The binder covered a surface of a Microbacteriaceae thioredoxin made up of one face of a helix and the neighbouring strands and loop, where charged side chains lay among hydrophobic ones. All structures and changes in binding described here came from computation, and none was measured.

Target sequence: MITVYGKPDCTDWARSKAILESMGLTYRFLDIASDFEAGKRAENISGGQSSPVIVFPDGSFVVEPSDEELTAKLNR

Starting sequence of the 91-residue minibinder: SLMEAKKKEFEKLLKELAEEMKEDMRKAYEEAKKSGEDPKEALQAVKNVHLEIAYHIKDEVGLPPSKELEDMISKALDSALDEMKKELLGQ

Folding the sequences together gives this model.
Amino acid sequence: MITVYGKPDCTDWARSKAILESMGLTYRFLDIASDFEAGKRAENISGGQSSPVIVFPDGSFVVEPSDEELTAKLNR
Amino acid sequence: SLMEAKKKEFEKLLKELAEEMKEDMRKAYEEAKKSGEDPKEALQAVKNVHLEIAYHIKDEVGLPPSKELEDMISKALDSALDEMKKELLGQ
Repeated sequence: MITVYGKPDCTDWARSKAILESMGLTYRFLDIASDFEAGKRAENISGGQSSPVIVFPDGSFVVEPSDEELTAKLNR
Repeated sequence: SLMEAKKKEFEKLLKELAEEMKEDMRKAYEEAKKSGEDPKEALQAVKNVHLEIAYHIKDEVGLPPSKELEDMISKALDSALDEMKKELLGQ
């Protein structure tokens, strides 16, 4: 399961969201602006405050990925 | 109390999870060496998987979010990761 730590109104997330959905991929979205626990998990994973943080089933992740970075990760 | 019993159960499960994480880290380290992947990144990826499991266990036990539980999770998993860094990476 792909897990996304992000803010619903974030433009960077909107671009990544479109890619995931265009590829028919399911994901779980955790709202870091309203969920204290989700925010702390995202910080633990990424080491920072940047979002979105997209975590793949194997535990690898990307932070604020470009469309190219995300697509390359998803095509592996 | 019921809450204290739940916390004790969670603490026991976290210790078991941390041991499983260390074994998975040893395997991921060997696989990273074979593939030429960065072993430090491989250990972090294993921790990220177990972090998700830890929060899932907390919810299944029925414990609400709290600073105390964040500290329990971090202590268990960060200590195990630190052990693996020393054992596998010489850090």

The starting binder approached mainly through its second helix. Its Ala45, Asn48, Leu51 and Tyr55 lay along a stretch formed by the target's Gly59, Ile45, Asn44, Arg41 and Glu37. Its Lys47 hydrogen-bonded to target Asn44, while its Glu52 and Lys58 formed salt bridges with target Arg28 and Glu37, respectively. Each round was compared with the parent, the best design up to that point.

Round 1 put glutamate in place of Lys67, in the binder's third helix, and predicted affinity rose sharply. The lysine had made no lasting contact with the target. The glutamate rested against target Phe36 and formed a salt bridge with target Lys40, and binder Glu70 also came to touch Phe36. Removing a positive charge near Lys40 probably helped this helix settle against the target. The variant became the parent.

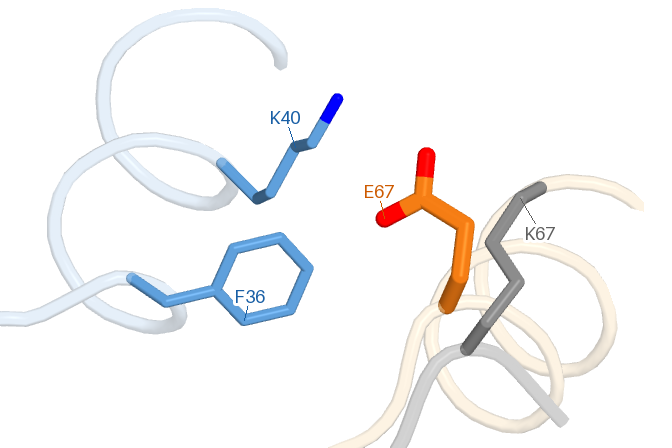
Glutamate in place of binder Lys67 beside target Phe36 and Lys40, with the old side chain gray, the new one orange and target residues blue. Here and below, any dashes link polar atoms that lie close in one sampled model; the text goes by what most predictions agree on, which may be fewer bonds.

Round 2 combined methionine in place of Gln44 with aspartate in place of Glu52, both in the second helix, and the modelled interaction got stronger. Gln44 had only grazed target Asn44, Ile45 and Phe61, and the methionine made no steady contact. Asp52 kept the salt bridge to target Arg28 and added target Arg41 as a partner, while binder Lys47 gained a hydrogen bond to the backbone of target Asn44. The shorter acid may have sat better between the arginines, although neither substitution was tested alone. Both were carried forward.

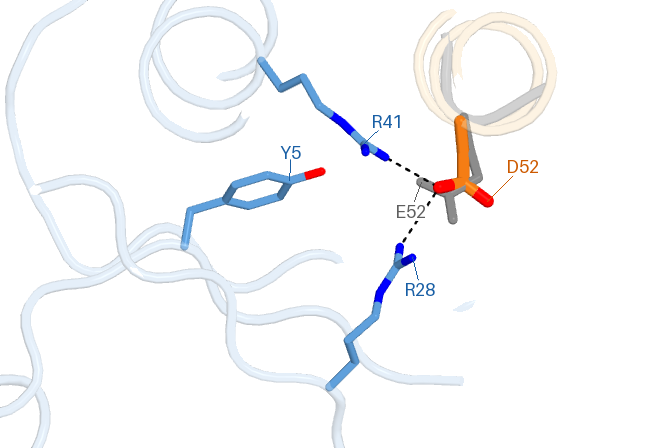
Aspartate in place of binder Glu52, with target Tyr5, Arg28 and Arg41.

With tryptophan in place of Val49, also in the second helix, round 3 came out far behind in the prediction. The valine had rested against Asp58 in the target's loop, whereas the variant could not be placed reliably on the target. The indole ring may have been too bulky to fit beside the loop, and the parent was kept.

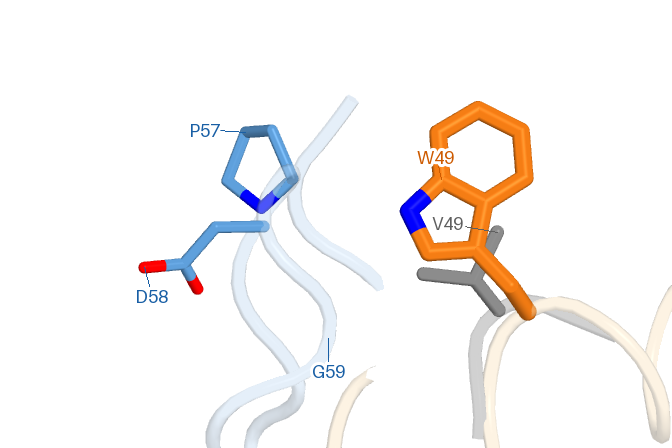
Tryptophan in place of binder Val49, with target Pro57, Asp58 and Gly59.

Round 4 introduced isoleucine in place of Leu51, and predicted affinity fell steeply. From the middle of the second helix, the leucine had lain against target Asn44 and Ile45. Its isomer gave no dependable binding arrangement. Isoleucine is similarly hydrophobic but branches closer to the backbone, which suggested that shape mattered at this spot. Leu51 stayed.

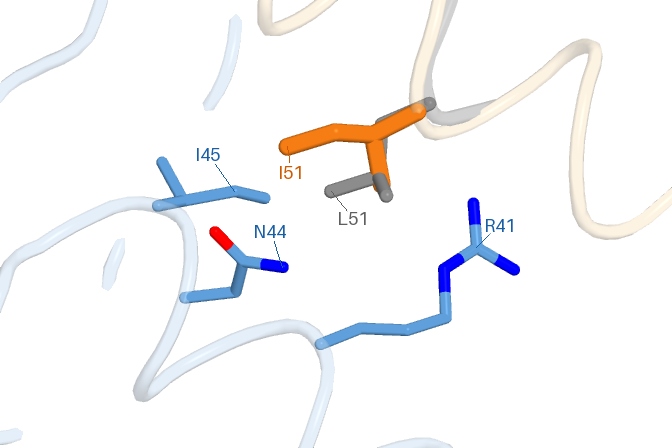
Isoleucine in place of binder Leu51, with target Arg41, Asn44 and Ile45.

Tyrosine in place of Val49, in round 5, made the modelled interaction much weaker. The valine's contact with target Asp58 gave way to an uncertain placement of the whole binder. As with tryptophan, a large ring appeared to suit the space beside the loop poorly, even with a hydroxyl able to hydrogen-bond. The substitution was dropped.

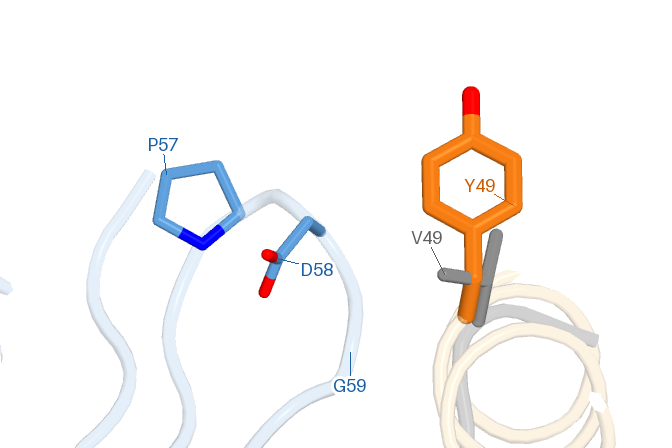
Tyrosine in place of binder Val49, with target Pro57, Asp58 and Gly59.

In round 6, tyrosine in place of Glu67 left predicted affinity about the same. The tyrosine lay against target Phe36 and Lys40, preserving the glutamate's partners without its salt bridge. A negative charge thus seemed dispensable here, perhaps because an aromatic ring can associate with both a phenyl group and a lysine's hydrocarbon chain. The parent retained Glu67.

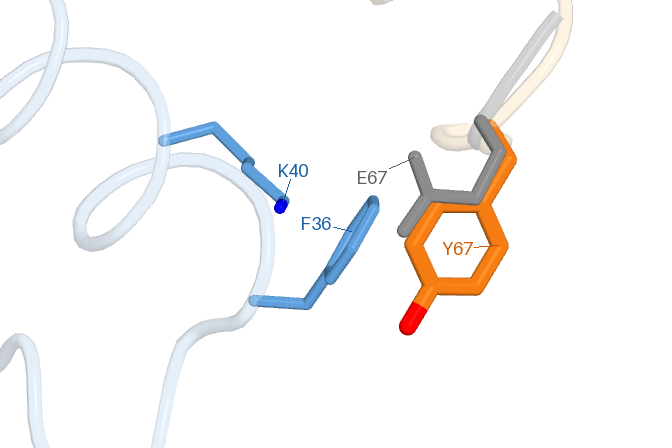
Tyrosine in place of binder Glu67, with target Phe36 and Lys40.

Round 7 paired aspartate in place of Asn48 with glutamate in place of Leu51, and the variant finished far behind in the prediction. In the parent, Asn48, on the second helix, touched target Ile45 and Gly59 and hydrogen-bonded to the Gly59 backbone. The variant bound in a different orientation, with Asp48 forming a salt bridge to target Arg41 and Glu51, away from Asn44 and Ile45, just brushing that arginine. Acids were probably ill suited to the hydrophobic surface around Ile45, though their separate effects were unresolved. Neither was kept.

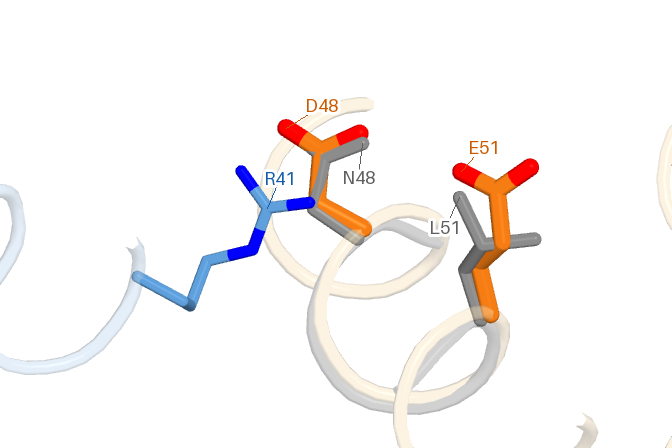
Aspartate and glutamate in place of binder Asn48 and Leu51 near target Arg41, with the parent superposed on the variant's pose.

Round 8 placed serine in place of Asn48, and predicted affinity fell by a wide margin. The serine still touched target Gly59 and hydrogen-bonded to its backbone, but it no longer reached Ile45. Binder Ser74 gained a hydrogen bond to target Asn44. The backbone bond alone was apparently insufficient, and asparagine's fit against Ile45 probably counted as well. The parent was unchanged.

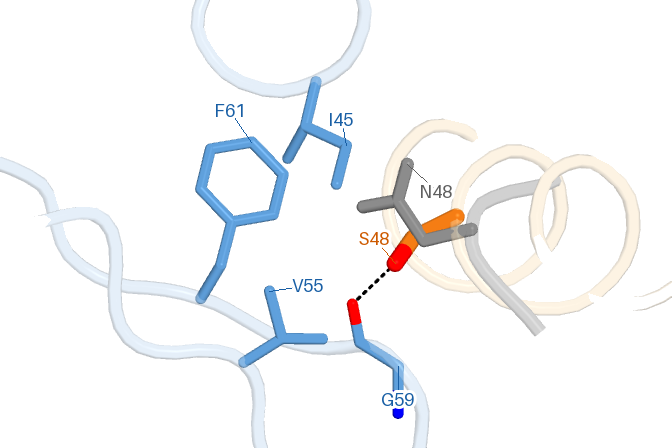
Serine in place of binder Asn48, with target Ile45, Val55, Gly59 and Phe61.

Serine in place of Val49 and arginine in place of Glu67 entered together in round 9, and the modelled interaction weakened greatly. No trustworthy complex emerged to replace the parent's contacts with target Asp58, Phe36 and Lys40. Serine offered less nonpolar surface than valine, and arginine restored a positive charge near Lys40. Either could have caused the loss, and both were discarded.

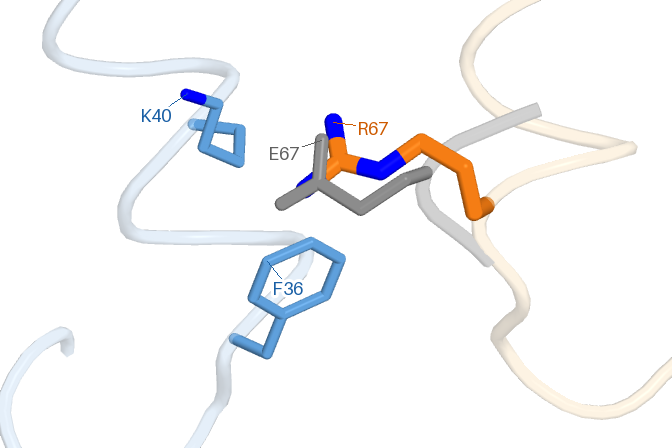
Arginine in place of binder Glu67, with target Phe36 and Lys40.

Round 10, with glutamine in place of Asn48, produced a large fall in predicted affinity. The binder's position became uncertain, although glutamine carries the same amide group. Its extra methylene may have prevented it from meeting the target's Gly59 backbone while fitting against Ile45. Asn48 was retained.

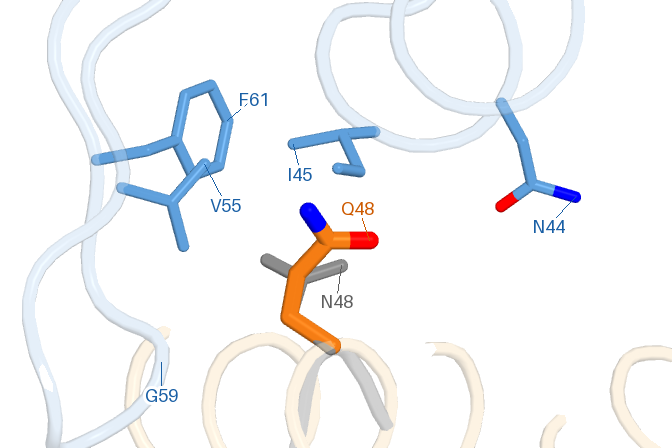
Glutamine in place of binder Asn48, superposed on the parent's pose, with target Asn44, Ile45, Val55, Gly59 and Phe61.

Phenylalanine in place of Leu51 put round 11 far behind in the prediction, and the variant was set aside. Where leucine had fitted against target Asn44 and Ile45, the aromatic ring yielded no convincing docked structure. Taken with the isoleucine result, this implied that hydrophobicity without leucine's shape was not enough.

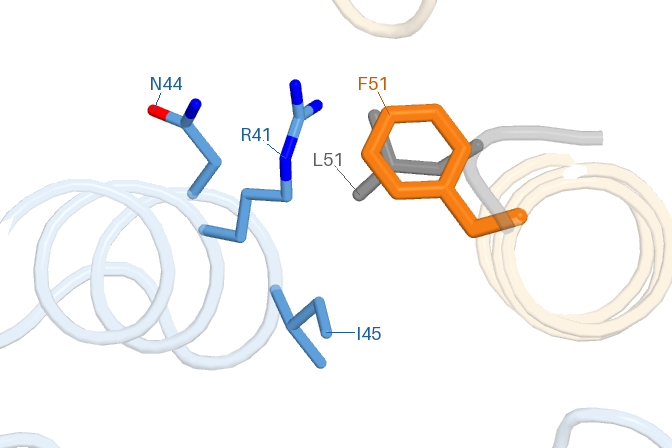
Phenylalanine in place of binder Leu51, with target Arg41, Asn44 and Ile45.

Round 12 used phenylalanine in place of both Leu51 and Asp52, and the modelled interaction was much weaker. The complex could not be modelled with confidence. The ring at 52 could not reproduce the aspartate's salt bridges to target Arg28 and Arg41, but Phe51 had already caused a large loss alone, so any added cost was unknown. The parent stood.

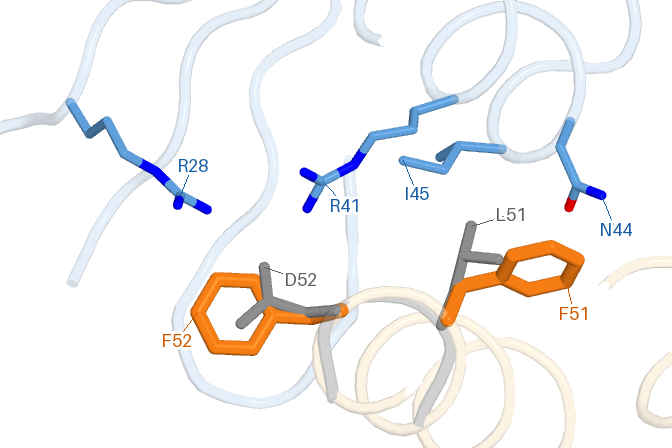
Phenylalanine in place of binder Leu51 and Asp52, superposed on the parent's pose, with target Arg28, Arg41, Asn44 and Ile45.

In round 13, alanine in place of Pro65, in the loop before the binder's third helix, lowered predicted affinity. Both residues touched target Glu37, so the contacts did not explain the difference. Proline restricts the backbone and may have held the loop in a useful shape. It remained in the parent.

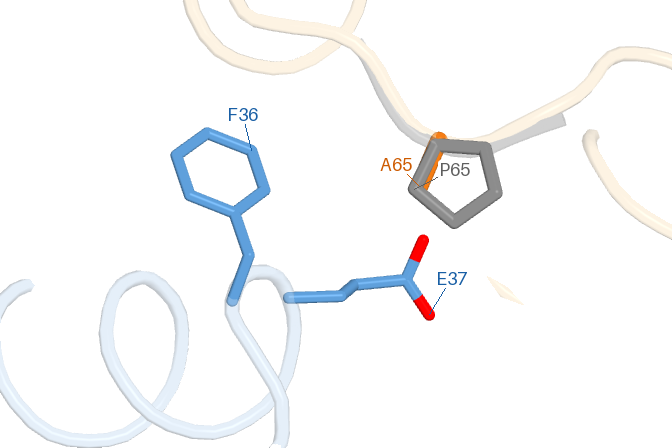
Alanine in place of binder Pro65, with target Phe36 and Glu37.

Round 14 joined leucine in place of Asn48 with glutamine in place of Glu70, in the third helix, and predicted affinity dropped heavily. Glu70 had touched target Phe36 and Lys40 while lying near the like-charged Glu37. Glutamine removed that charge, but leucine had no side-chain donor for the target's Gly59 backbone, and no reliable binding mode was found. Earlier results made position 48 the likelier cause, without isolating it. Neither substitution was adopted.

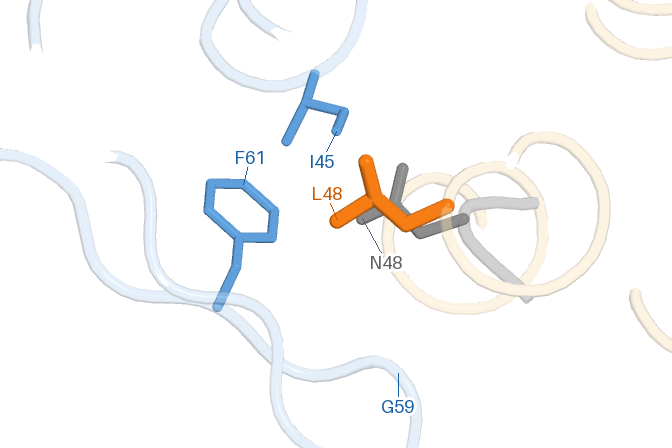
Leucine in place of binder Asn48, with target Ile45, Gly59 and Phe61.

With valine in place of Glu70, round 15 came out ahead in the prediction. The valine kept the contact with target Lys40, gave up the one with Phe36 and brought no negative charge close to Glu37. Elsewhere, binder Asp78 gained a hydrogen bond to target Asn44, and binder Glu67 lost its salt bridge to Lys40. Relief of repulsion, together with nonpolar contact along the lysine's chain, plausibly outweighed the losses. This variant became the parent.

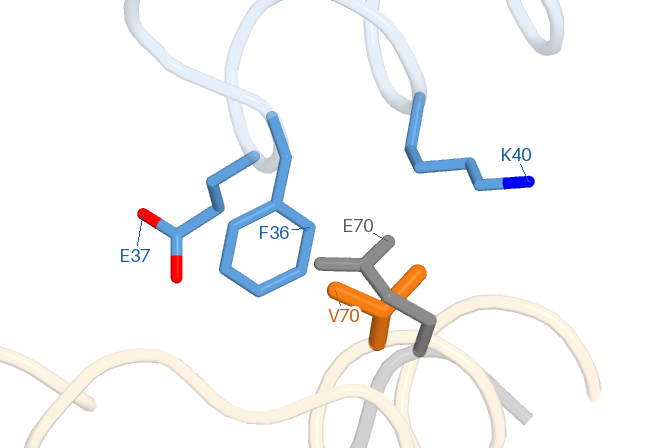
Valine in place of binder Glu70, with target Phe36, Glu37 and Lys40.

Round 16 introduced tyrosine in place of Asn48, and the modelled interaction became far weaker. The binder no longer had a well-defined position on the target. The ring was probably too large to occupy asparagine's place between target Ile45 and Gly59, and it was not kept.

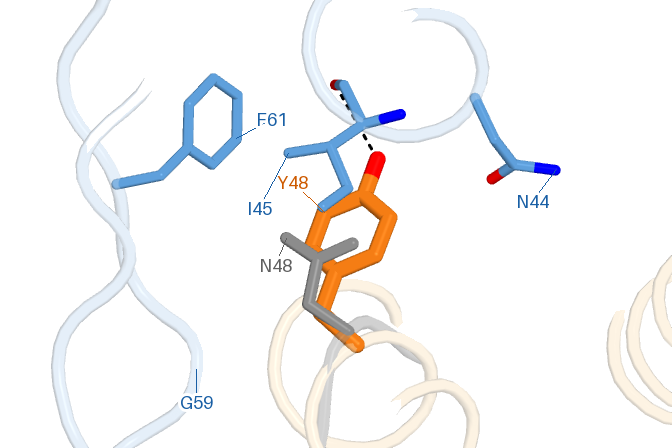
Tyrosine in place of binder Asn48, with target Asn44, Ile45, Gly59 and Phe61.

Leucine in place of Asn48 and proline in place of Asp52, in round 17, sent predicted affinity sharply down. No credible complex was obtained. The pair removed both the amide that bonded to target Gly59 and the acid that engaged target Arg28 and Arg41, and proline may also have distorted the second helix. These effects could not be separated, and the parent was retained.

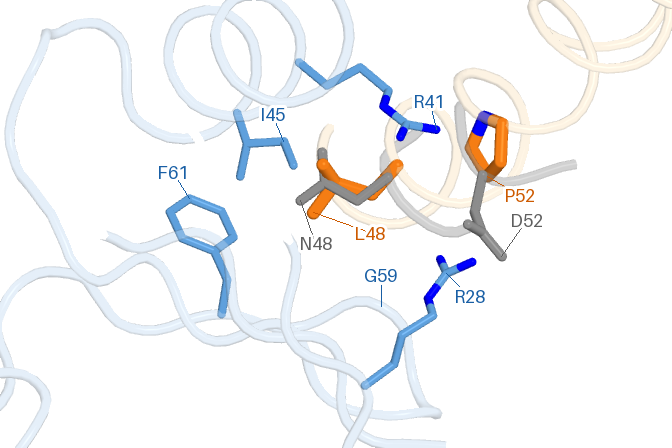
Leucine and proline in place of binder Asn48 and Asp52, with target Arg28, Arg41, Ile45, Gly59 and Phe61.

Round 18 combined lysine in place of Asp52 with alanine in place of Val70, and it came out far behind in the prediction. The binder shifted to another orientation, in which Lys52 touched target Phe36 instead of pairing with the arginines, and Ala70 met target Arg41 instead of Lys40. Repulsion between the lysine and the arginines was a plausible cause, though the smaller side chain at 70 may have contributed. Both were rejected.

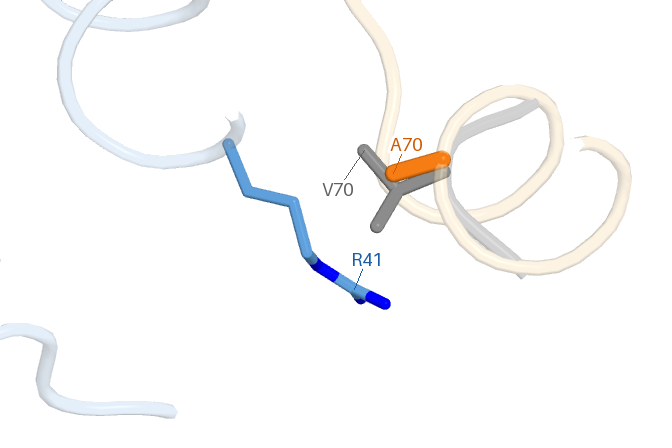
Alanine in place of binder Val70 near target Arg41, with the parent superposed on the variant's pose.

The best design overall was that of round 15, carrying Met44, Asp52, Glu67 and Val70. Its predicted affinity was far above that of the starting binder, and its interface was modelled with confidence.

Final sequence: SLMEAKKKEFEKLLKELAEEMKEDMRKAYEEAKKSGEDPKEALMAVKNVHLDIAYHIKDEVGLPPSEELVDMISKALDSALDEMKKELLGQ

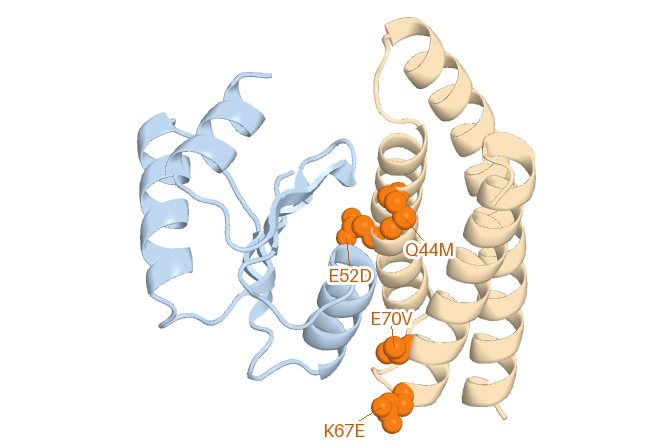
The whole final complex, with the target pale blue, the binder pale orange and the side chains that differ from the start as orange spheres.

For this target, the predictions favored a closely fitted core on the binder's second helix: asparagine at 48, reaching both target Ile45 and the Gly59 backbone; leucine at 51, against target Asn44 and Ile45; and compact valine at 49, beside target Asp58. Next to this core they favored an acid at 52 facing target Arg28 and Arg41, with aspartate supported only as part of a paired substitution. Binder Ala45, Lys47, Tyr55, Lys58 and Asp78 also made contacts but were never varied.

Toward the target's Phe36, Glu37 and Lys40, the predictions favored proline at binder position 65, glutamate or tyrosine over lysine at 67, and nonpolar valine over glutamate at 70. They argued against aromatic rings at 48, 49 and 51, and against even conservative changes of length or branching at 48 and 51. Less directly, they disfavored placing a positive charge beside the target's arginines or Lys40, or a negative one at 70 beside its Glu37.